Biochemist: The target is an outer membrane efflux protein from Hymenobacter: MKKIYVAALLLAGFMAPSAAQAGNGDESLKSRAAVLTRRMSETTKLDEGQYLKVKQLNLRMLGEVADIKARYNGTPALDEQLSQVQMRYEWDLAAILWPRQMAAYTQSKLNVTAFNGR

The starting nanobody, numbered sequentially, is: QVQLQESGGGLVQAGGSLRLSCAASGNIDGIYMMGWYRQAPGKERELVASIFNTGVTSYADSVKGRFTISRDNAKNTVYLQMNSLKPEDTAVYYCAALKWDDDDDDNYRNGHPKYWGQGTQVTVSS

Co-folded model of the target and the binder:
């Protein structure tokens, strides 16, 4: 329940604001990745090396989400494919962050889930 | 070095239950994320469930409500309780872990954990 909504919200959290930039494909993804990374840095206090790695990971994740939506939108497989992206993302993120930073990330994830589930 | 040993696999009828165990041993200080992957015949290995050392869990959409991951920190063991099993759950199930150490570049994977068990077969007959 809590984990379900965090996965969906994390992957979907940039849809509305970035829609205005859809005409610039690659640049829109770079801008969205930068915004997401800045917000994560405020929460987890990324150092410079972590920031670059997390930004590249976020760009990859946003591209994977866009691709999955293009392929599977309107199908029963969509939610499963998105959950796989989210879980892979979290494993890659865990390899970059210190344990306390990762704990801060997971706490932020729980707060978002509570908002959507209630 | 971390060793992961799975157990608890087997043959079960649809609707049945199994409980997988994964015991971690060796240099286990610094393990802070563990989980289960599975690989069905002809398919790529996929994530099933994960648990952080804080107790926070995540699940693939296909198993939500049916599977529960848990850990016993005293035994360094992670469990996967699998209820309401379906034939599509048939796969080799692998335990996986991430460990933090001073050489953090060795911990990075492109969606793959650094440490893996040998796998345990789960077969769900219809």
């Amino acid at each position: 329940m809590k984990k379900i909504y965090v996965a969906a919200l994390l992957l979907a959290g940039f849809m509305a604001p970035s829609a205005a930039q859809a005409g610039n494909g690659d640049e829109s993804l770079k801008s969205r990745a930068a915004v997401l990374t800045r917000r994560m840095s405020e929460t987890t206090k990324l150092d410079e090396g972590q920031y670059l790695k997390v930004k590249q990971l976020n760009l990859r994740m946003l591209g994977e989400v866009a691709d999955i939506k293009a392929r599977y939108n309107g199908t029963p497989a969509l939610d499963e494919q998105l959950s796989q992206v989210q879980m892979r993302y979290e494993w890659d993120l865990a390899a970059i962050l210190w344990p306390r930073q990762m704990a801060a990330y997971t706490q932020s994830k729980l707060n978002v889930t509570a908002f959507n589930g209630r | 070095q971390v060793q992961l040993q799975e157990s608890g696999g087997g043959l079960v009828q649809a609707g049945g239950s199994l409980r997988l165990s994964c015991a971690a041993s060796g240099n286990i200080d610094g393990i802070y994320m563990m989980g289960w992957y599975r690989q069905a015949p002809g398919k790529e290995r996929e994530l099933v469930a994960s648990i952080f050392n804080t107790g926070v869990t995540s699940y693939a959409d296909s198993v939500k409500g049916r599977f529960t991951i848990s850990r016993d920190n005293a035994k360094n063991t992670v469990y996967l309780q699998m209820n309401s099993l379906k034939p599509e759950d048939t796969a080799v199930y692998y335990c996986a872990a991430l460990k933090w150490d001073d050489d953090d570049d060795d911990n990075y994977r492109n969606g793959h954990p650094k440490y893996w068990g040998q796998g345990t077969q789960v077969t769900v007959s219809s």

Structural biologist: Every structure and outcome here is a computed view of the interface, not a laboratory measurement.

Biochemist: Binder Y59, in CDR2, only grazes target M87. Does Y59F make this a weaker binder?

Structural biologist: No, predicted binding is about unchanged, so the starting design remains our template. Phenylalanine brushes target S83 and M87, and the hydroxyl seems dispensable.

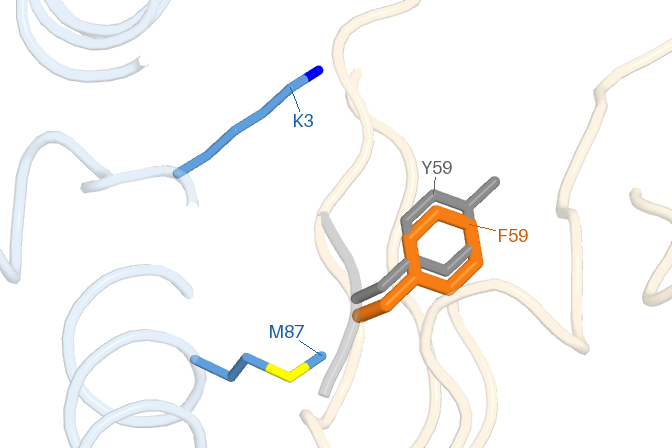
Y59F near target K3 and M87, with the old side chain gray, the new one orange and target residues blue. Only one of the repeated predictions is pictured each time, with dashes for its possible hydrogen bonds; the text follows the consensus of the predictions, so the two can differ.

Biochemist: Binder L98, in CDR3, rests against target W91 and A94. Does L98I reduce binding?

Structural biologist: No, it greatly increases predicted binding, and this becomes the template. Isoleucine keeps both contacts and adds target A95. Branching nearer the backbone may suit this nonpolar helical patch in the present design.

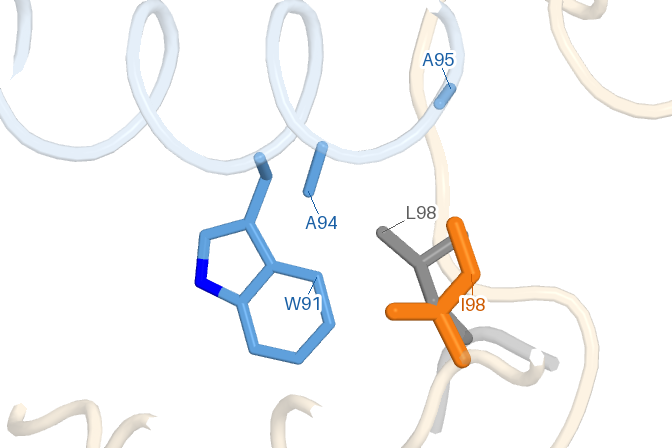
L98I beside target W91, A94 and A95.

Biochemist: Binder V56 in CDR2 lies against target T106 and L110, while G111 in CDR3 skims W91 and D92. Is V56S/G111P predicted to be the better binder?

Structural biologist: No, predicted far worse, and the template stays. No reliable complex emerges. Serine gives up nonpolar surface and proline restricts a flexible backbone, so either could be responsible.

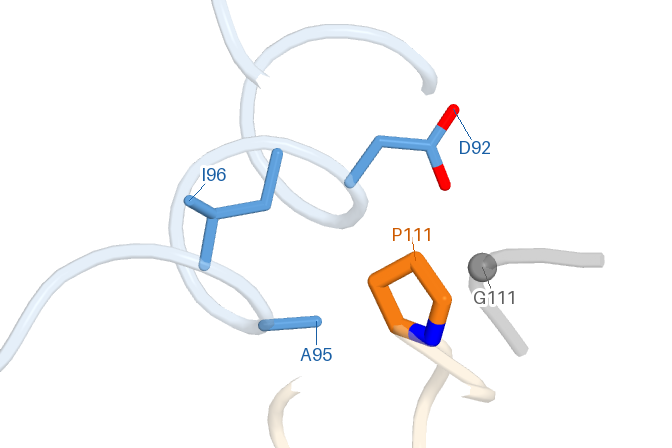
G111P, with the variant laid onto the earlier pose, near target D92, A95 and I96.

Biochemist: Binder S58 in CDR2 touches target M87 and hydrogen-bonds to E90 and K109. Binder P113 in CDR3 contacts target W91. Tell me whether S58G/P113I affects binding.

Structural biologist: It seems to: predicted binding weakens sharply, so neither edit is kept. The binder's placement becomes uncertain. Losing the serine hydroxyl or the rigid proline ring could explain that.

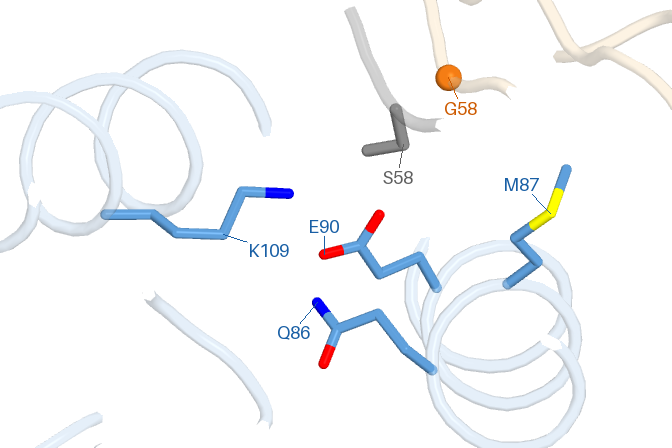
S58G near target Q86, M87, E90 and K109.

Biochemist: Binder Y108, in CDR3, leans on target K53 and I96. Does Y108W, paired with S58T at that hydrogen-bonding serine, make a weaker binder?

Structural biologist: Yes, far weaker in the prediction, and the template stands. Again there is no dependable pose. Threonine retains a hydroxyl, but its methyl or the larger tryptophan ring may not fit.

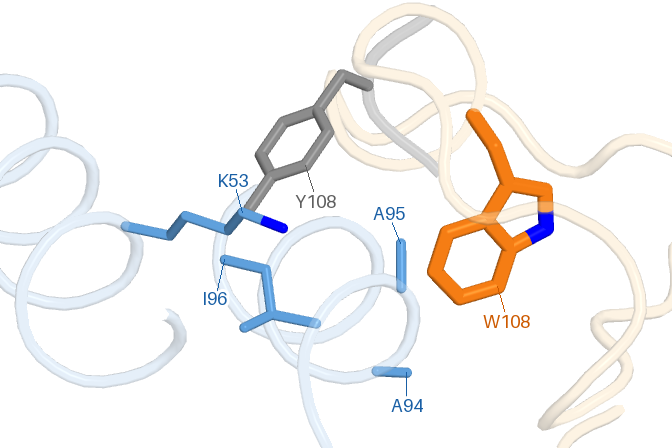
Y108W, with the variant laid onto the earlier pose, near target K53, A94, A95 and I96.

Biochemist: Binder M33 in CDR1 contacts target E90 and W91, and N107 in CDR3 hardly reaches A95. Does M33I/N107Y reduce binding?

Structural biologist: Yes, it greatly reduces predicted binding, so it is dropped. I33 meets target W91 and A94, Y107 meets K53 and I96, and binder A96 gains W91. However, binder Y32 loses target P99, I98 loses A95, and S58 loses its bond to E90. The edits may displace residues that already fit.

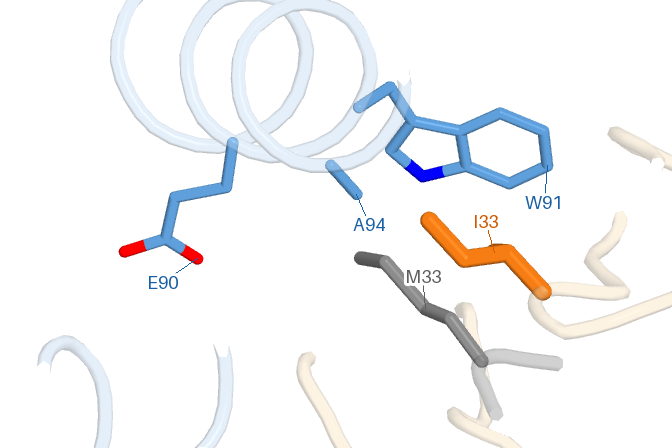
M33I beside target E90, W91 and A94.

Biochemist: Binder Y32, in CDR1, touches target A94, P99 and M102 and hydrogen-bonds to the A94 backbone. With M33I again, is Y32P/M33I predicted to be the better binder?

Structural biologist: Yes, predicted better, and both edits enter the template. Proline keeps only the packing against target A94, I33 touches W91 and A94, and binder A96 gains W91. The contacts don't readily explain the gain, though proline might steady the loop. Since I33 is tolerated here, N107Y becomes the likelier problem in the previous variant.

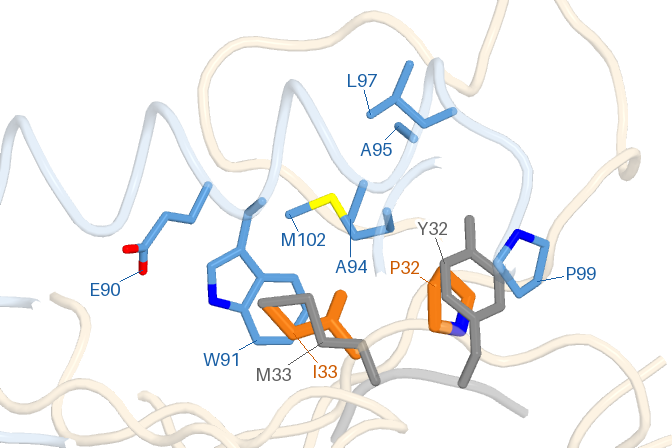
Y32P/M33I with target W91, A94, P99 and M102 among the surrounding residues.

Biochemist: Binder S50 in CDR2 sits against target W91 and hydrogen-bonds to it, while N107 still grazes A95. Tell me whether S50Y/N107W affects binding.

Structural biologist: It seems to: modelled binding weakens greatly, and we keep the template. Y50 contacts target M87 and W91 and bonds to E90, while W107 covers D92, A95 and I96. Yet binder F52 loses target E90, T54 loses A103, and S58 loses M87. One or both bulky rings may push CDR2 out of place.

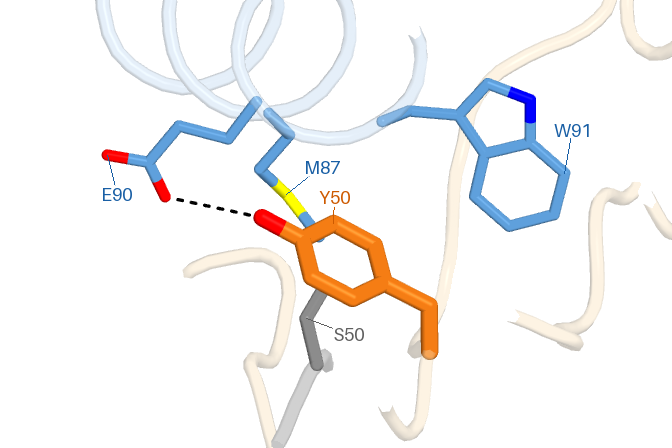
S50Y beside target M87, E90 and W91.

Biochemist: Binder I33 nestles against target W91 and A94, and R109 in CDR3 has only a glancing contact with D92. Does I33Y/R109N make a weaker binder?

Structural biologist: Yes, it is predicted to be much weaker and is discarded. No convincing pose forms. Tyrosine may crowd target W91, or removing arginine may cost a favorable charge near D92.

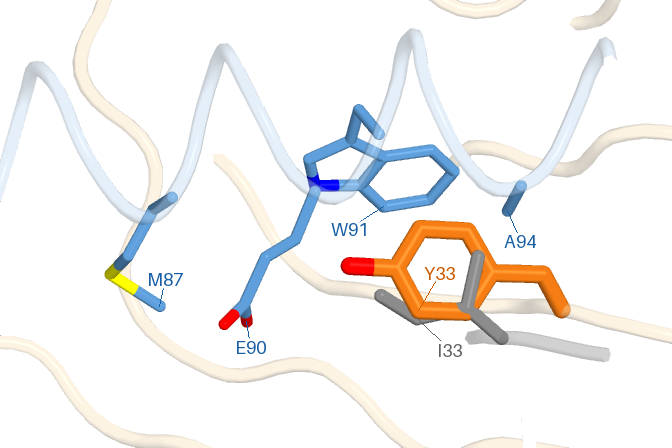
I33Y near target M87, E90, W91 and A94.

Biochemist: Binder N110, in CDR3, makes a backbone hydrogen bond to target D92. Does N110H reduce binding?

Structural biologist: No, predicted binding holds, and the template is unchanged. Histidine preserves that bond, which needs no particular side chain. It also touches and hydrogen-bonds to target R60, apparently to little benefit.

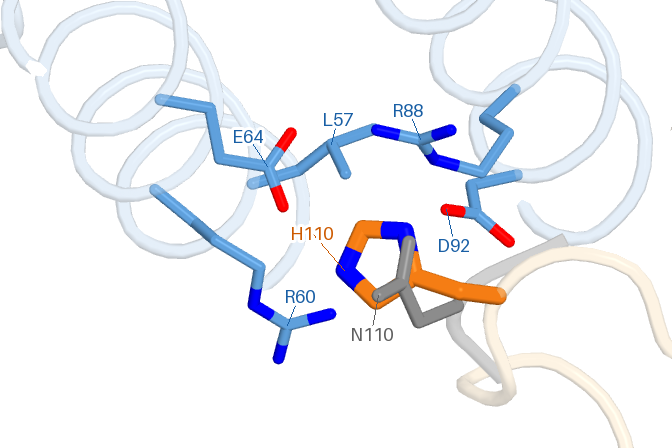
N110H near target R60, R88 and D92.

Biochemist: Binder P32 touches target A94, and T54 in CDR2 touches A103. Is P32N/T54D predicted to be the better binder?

Structural biologist: Yes, predicted better, so both edits join the template. N32 hydrogen-bonds to the backbone of target A94 and L97 and contacts A94 and M102, while D54 bonds to T106. An amide can satisfy exposed carbonyls at a helix end, and a carboxylate suits a threonine hydroxyl. Either or both may contribute.

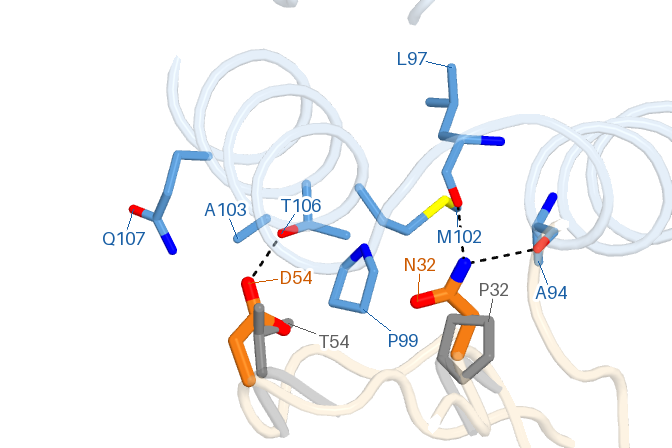
P32N/T54D near target A94, L97, M102, A103 and T106.

Biochemist: Binder I98 contacts target W91, A94 and A95, and N107 now rests on K53 and I96. Tell me whether I98L/N107D affects binding.

Structural biologist: It doesn't appear to in the prediction, so the template stays. D107 has no stable target contact, but leucine now reaches all three of isoleucine's partners, including A95. Covering that patch may matter more than which isomer does it, although the second edit blurs the comparison.

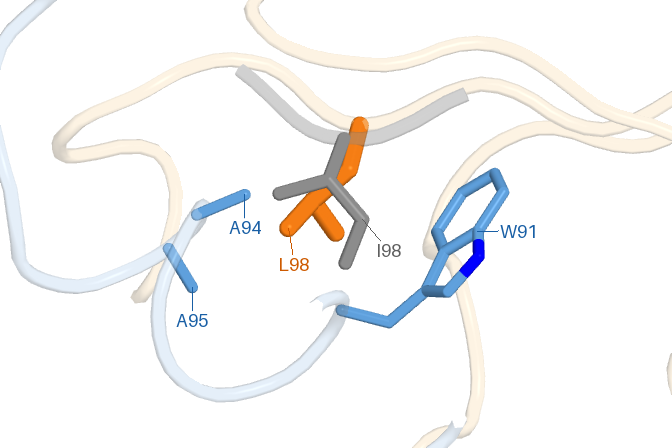
I98L beside target W91, A94 and A95.

Biochemist: Binder I33 still lies against target W91 and A94. Does going back with I33M make a weaker binder?

Structural biologist: No, computed binding is essentially unchanged, and I33 stays. Methionine covers both residues plus target E90, so either nonpolar chain seems adequate. That hints that the earlier Y32P/M33I gain owed more to proline.

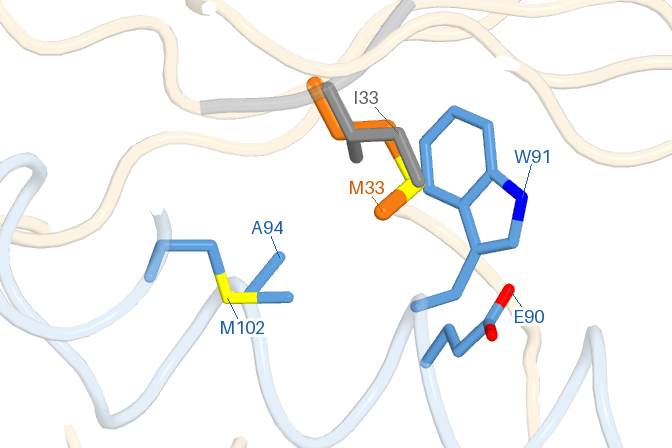
I33M beside target E90, W91, A94 and M102.

Biochemist: Binder D54 hydrogen-bonds to target T106, and T57 in CDR2 just brushes K109. Does D54L/T57Y reduce binding?

Structural biologist: Yes, it reduces predicted binding, so the template remains. Leucine only skims target A103 and Q107, tyrosine touches K3, and binder S58 loses its bond to target K109. Losing those two CDR2 hydrogen bonds plausibly outweighs the new contacts, which include binder N110 bonding to target R60.

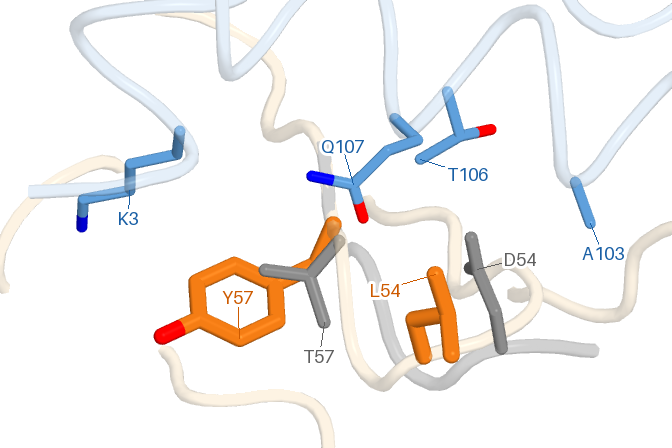
D54L/T57Y near target K3, A103, T106 and Q107.

Biochemist: Binder N32 bonds to the backbone of target A94 and L97, while Y59 grazes S83 and M87. Is N32D/Y59H predicted to be the better binder?

Structural biologist: No, predicted far worse, and neither edit is kept. The complex has no trustworthy pose. Aspartate cannot donate those bonds, but neither could proline, so a negative charge facing backbone carbonyls may be the greater problem. The histidine could also contribute.

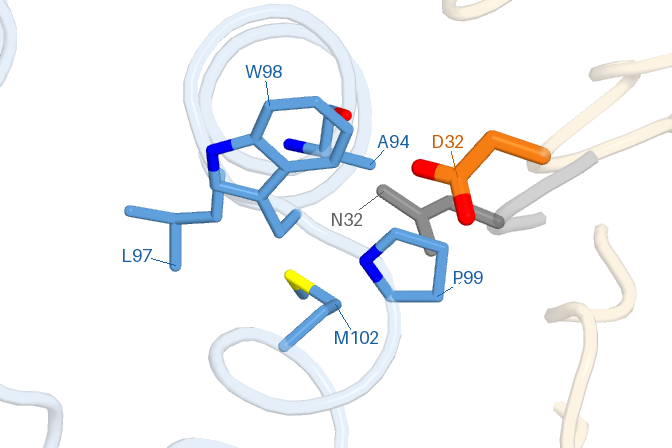
N32D near target A94, L97, W98, P99 and M102.

Biochemist: Binder Y59 has those same faint contacts, and N107 rests on target K53 and I96. Tell me whether Y59L/N107L affects binding.

Structural biologist: It doesn't appear to: predicted binding is similar, and the template stands. L59 still grazes target S83 and M87, while L107 shifts to Q56 and makes a backbone bond to R60. Both positions seem peripheral enough to accept leucine.

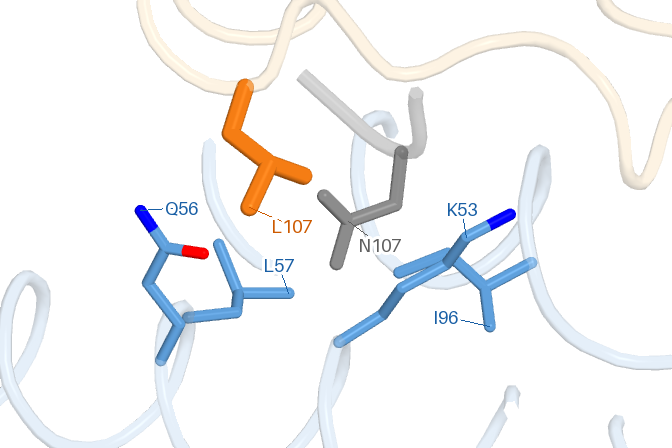
N107L, with the old binder laid onto the new pose, near target K53, Q56, L57 and I96.

Biochemist: Binder N53, in CDR2, scarcely touches target P99, and N107 again starts against target K53 and I96. Does N53I/N107T make a weaker binder?

Structural biologist: No, expected binding is about the same, so the template is retained. Isoleucine settles against target P99, threonine keeps asparagine's partners, and binder D54 gains target A103. Extra packing at these edges seems to add little.

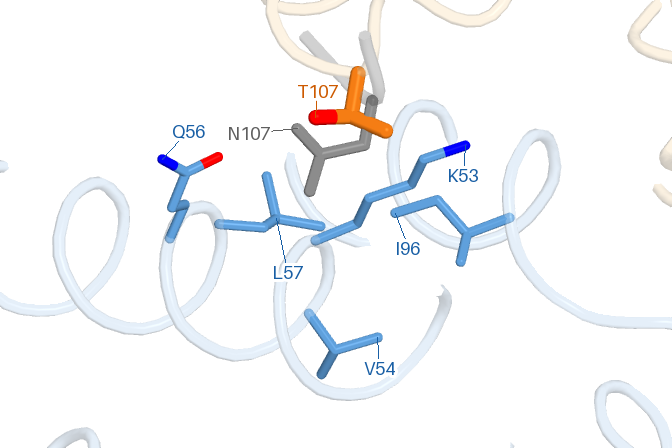
N107T near target K53, V54, Q56, L57 and I96.

Biochemist: Which design is best overall?

Structural biologist: The template carrying Y32N/M33I/T54D/L98I, which has a confidently modelled interface and is predicted to bind far better than the start: QVQLQESGGGLVQAGGSLRLSCAASGNIDGINIMGWYRQAPGKERELVASIFNDGVTSYADSVKGRFTISRDNAKNTVYLQMNSLKPEDTAVYYCAAIKWDDDDDDNYRNGHPKYWGQGTQVTVSS

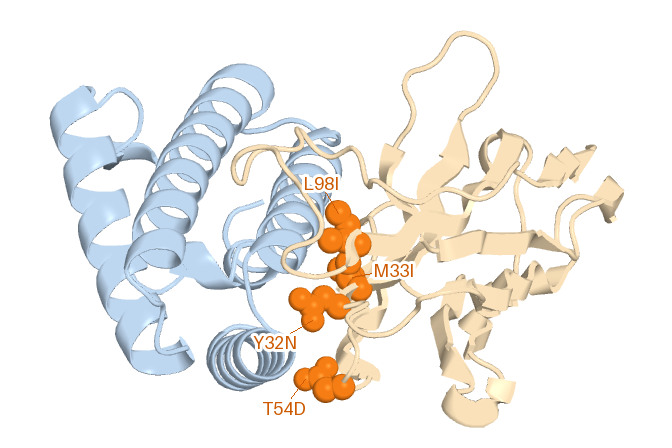
The whole final complex, with the target pale blue, the binder pale orange and side chains that differ from the start as orange spheres.

Biochemist: What does this target want from a binder?

Structural biologist: The predictions favor nonpolar cover around target W91, A94 and A95. Binder Y37, L47, A96 and P113 surround W91, along with isoleucine or methionine at 33 and isoleucine at 98, where leucine also serves in the later template. Binder W100 covers target L97, W98 and P99, while F52 and V56 together cover M102, T106 and L110, though these residues were never changed alone.

Around that core, the predictions favor small polar side chains. Binder N32 bonds to the target backbone, S50 to W91, D54 to T106, and S58 to E90 and K109. Binder positions 53, 59, 107 and 110 accept some substitutions without predicted gain.

They disfavor variants with aromatic rings at binder 33, 50 or 107, aspartate at 32, or a replacement for S58. The same goes for those carrying V56S, G111P, P113I or Y108W. All of these come from paired edits, so individual blame is uncertain. Added contacts are no guarantee of better predicted binding, especially when existing ones are lost.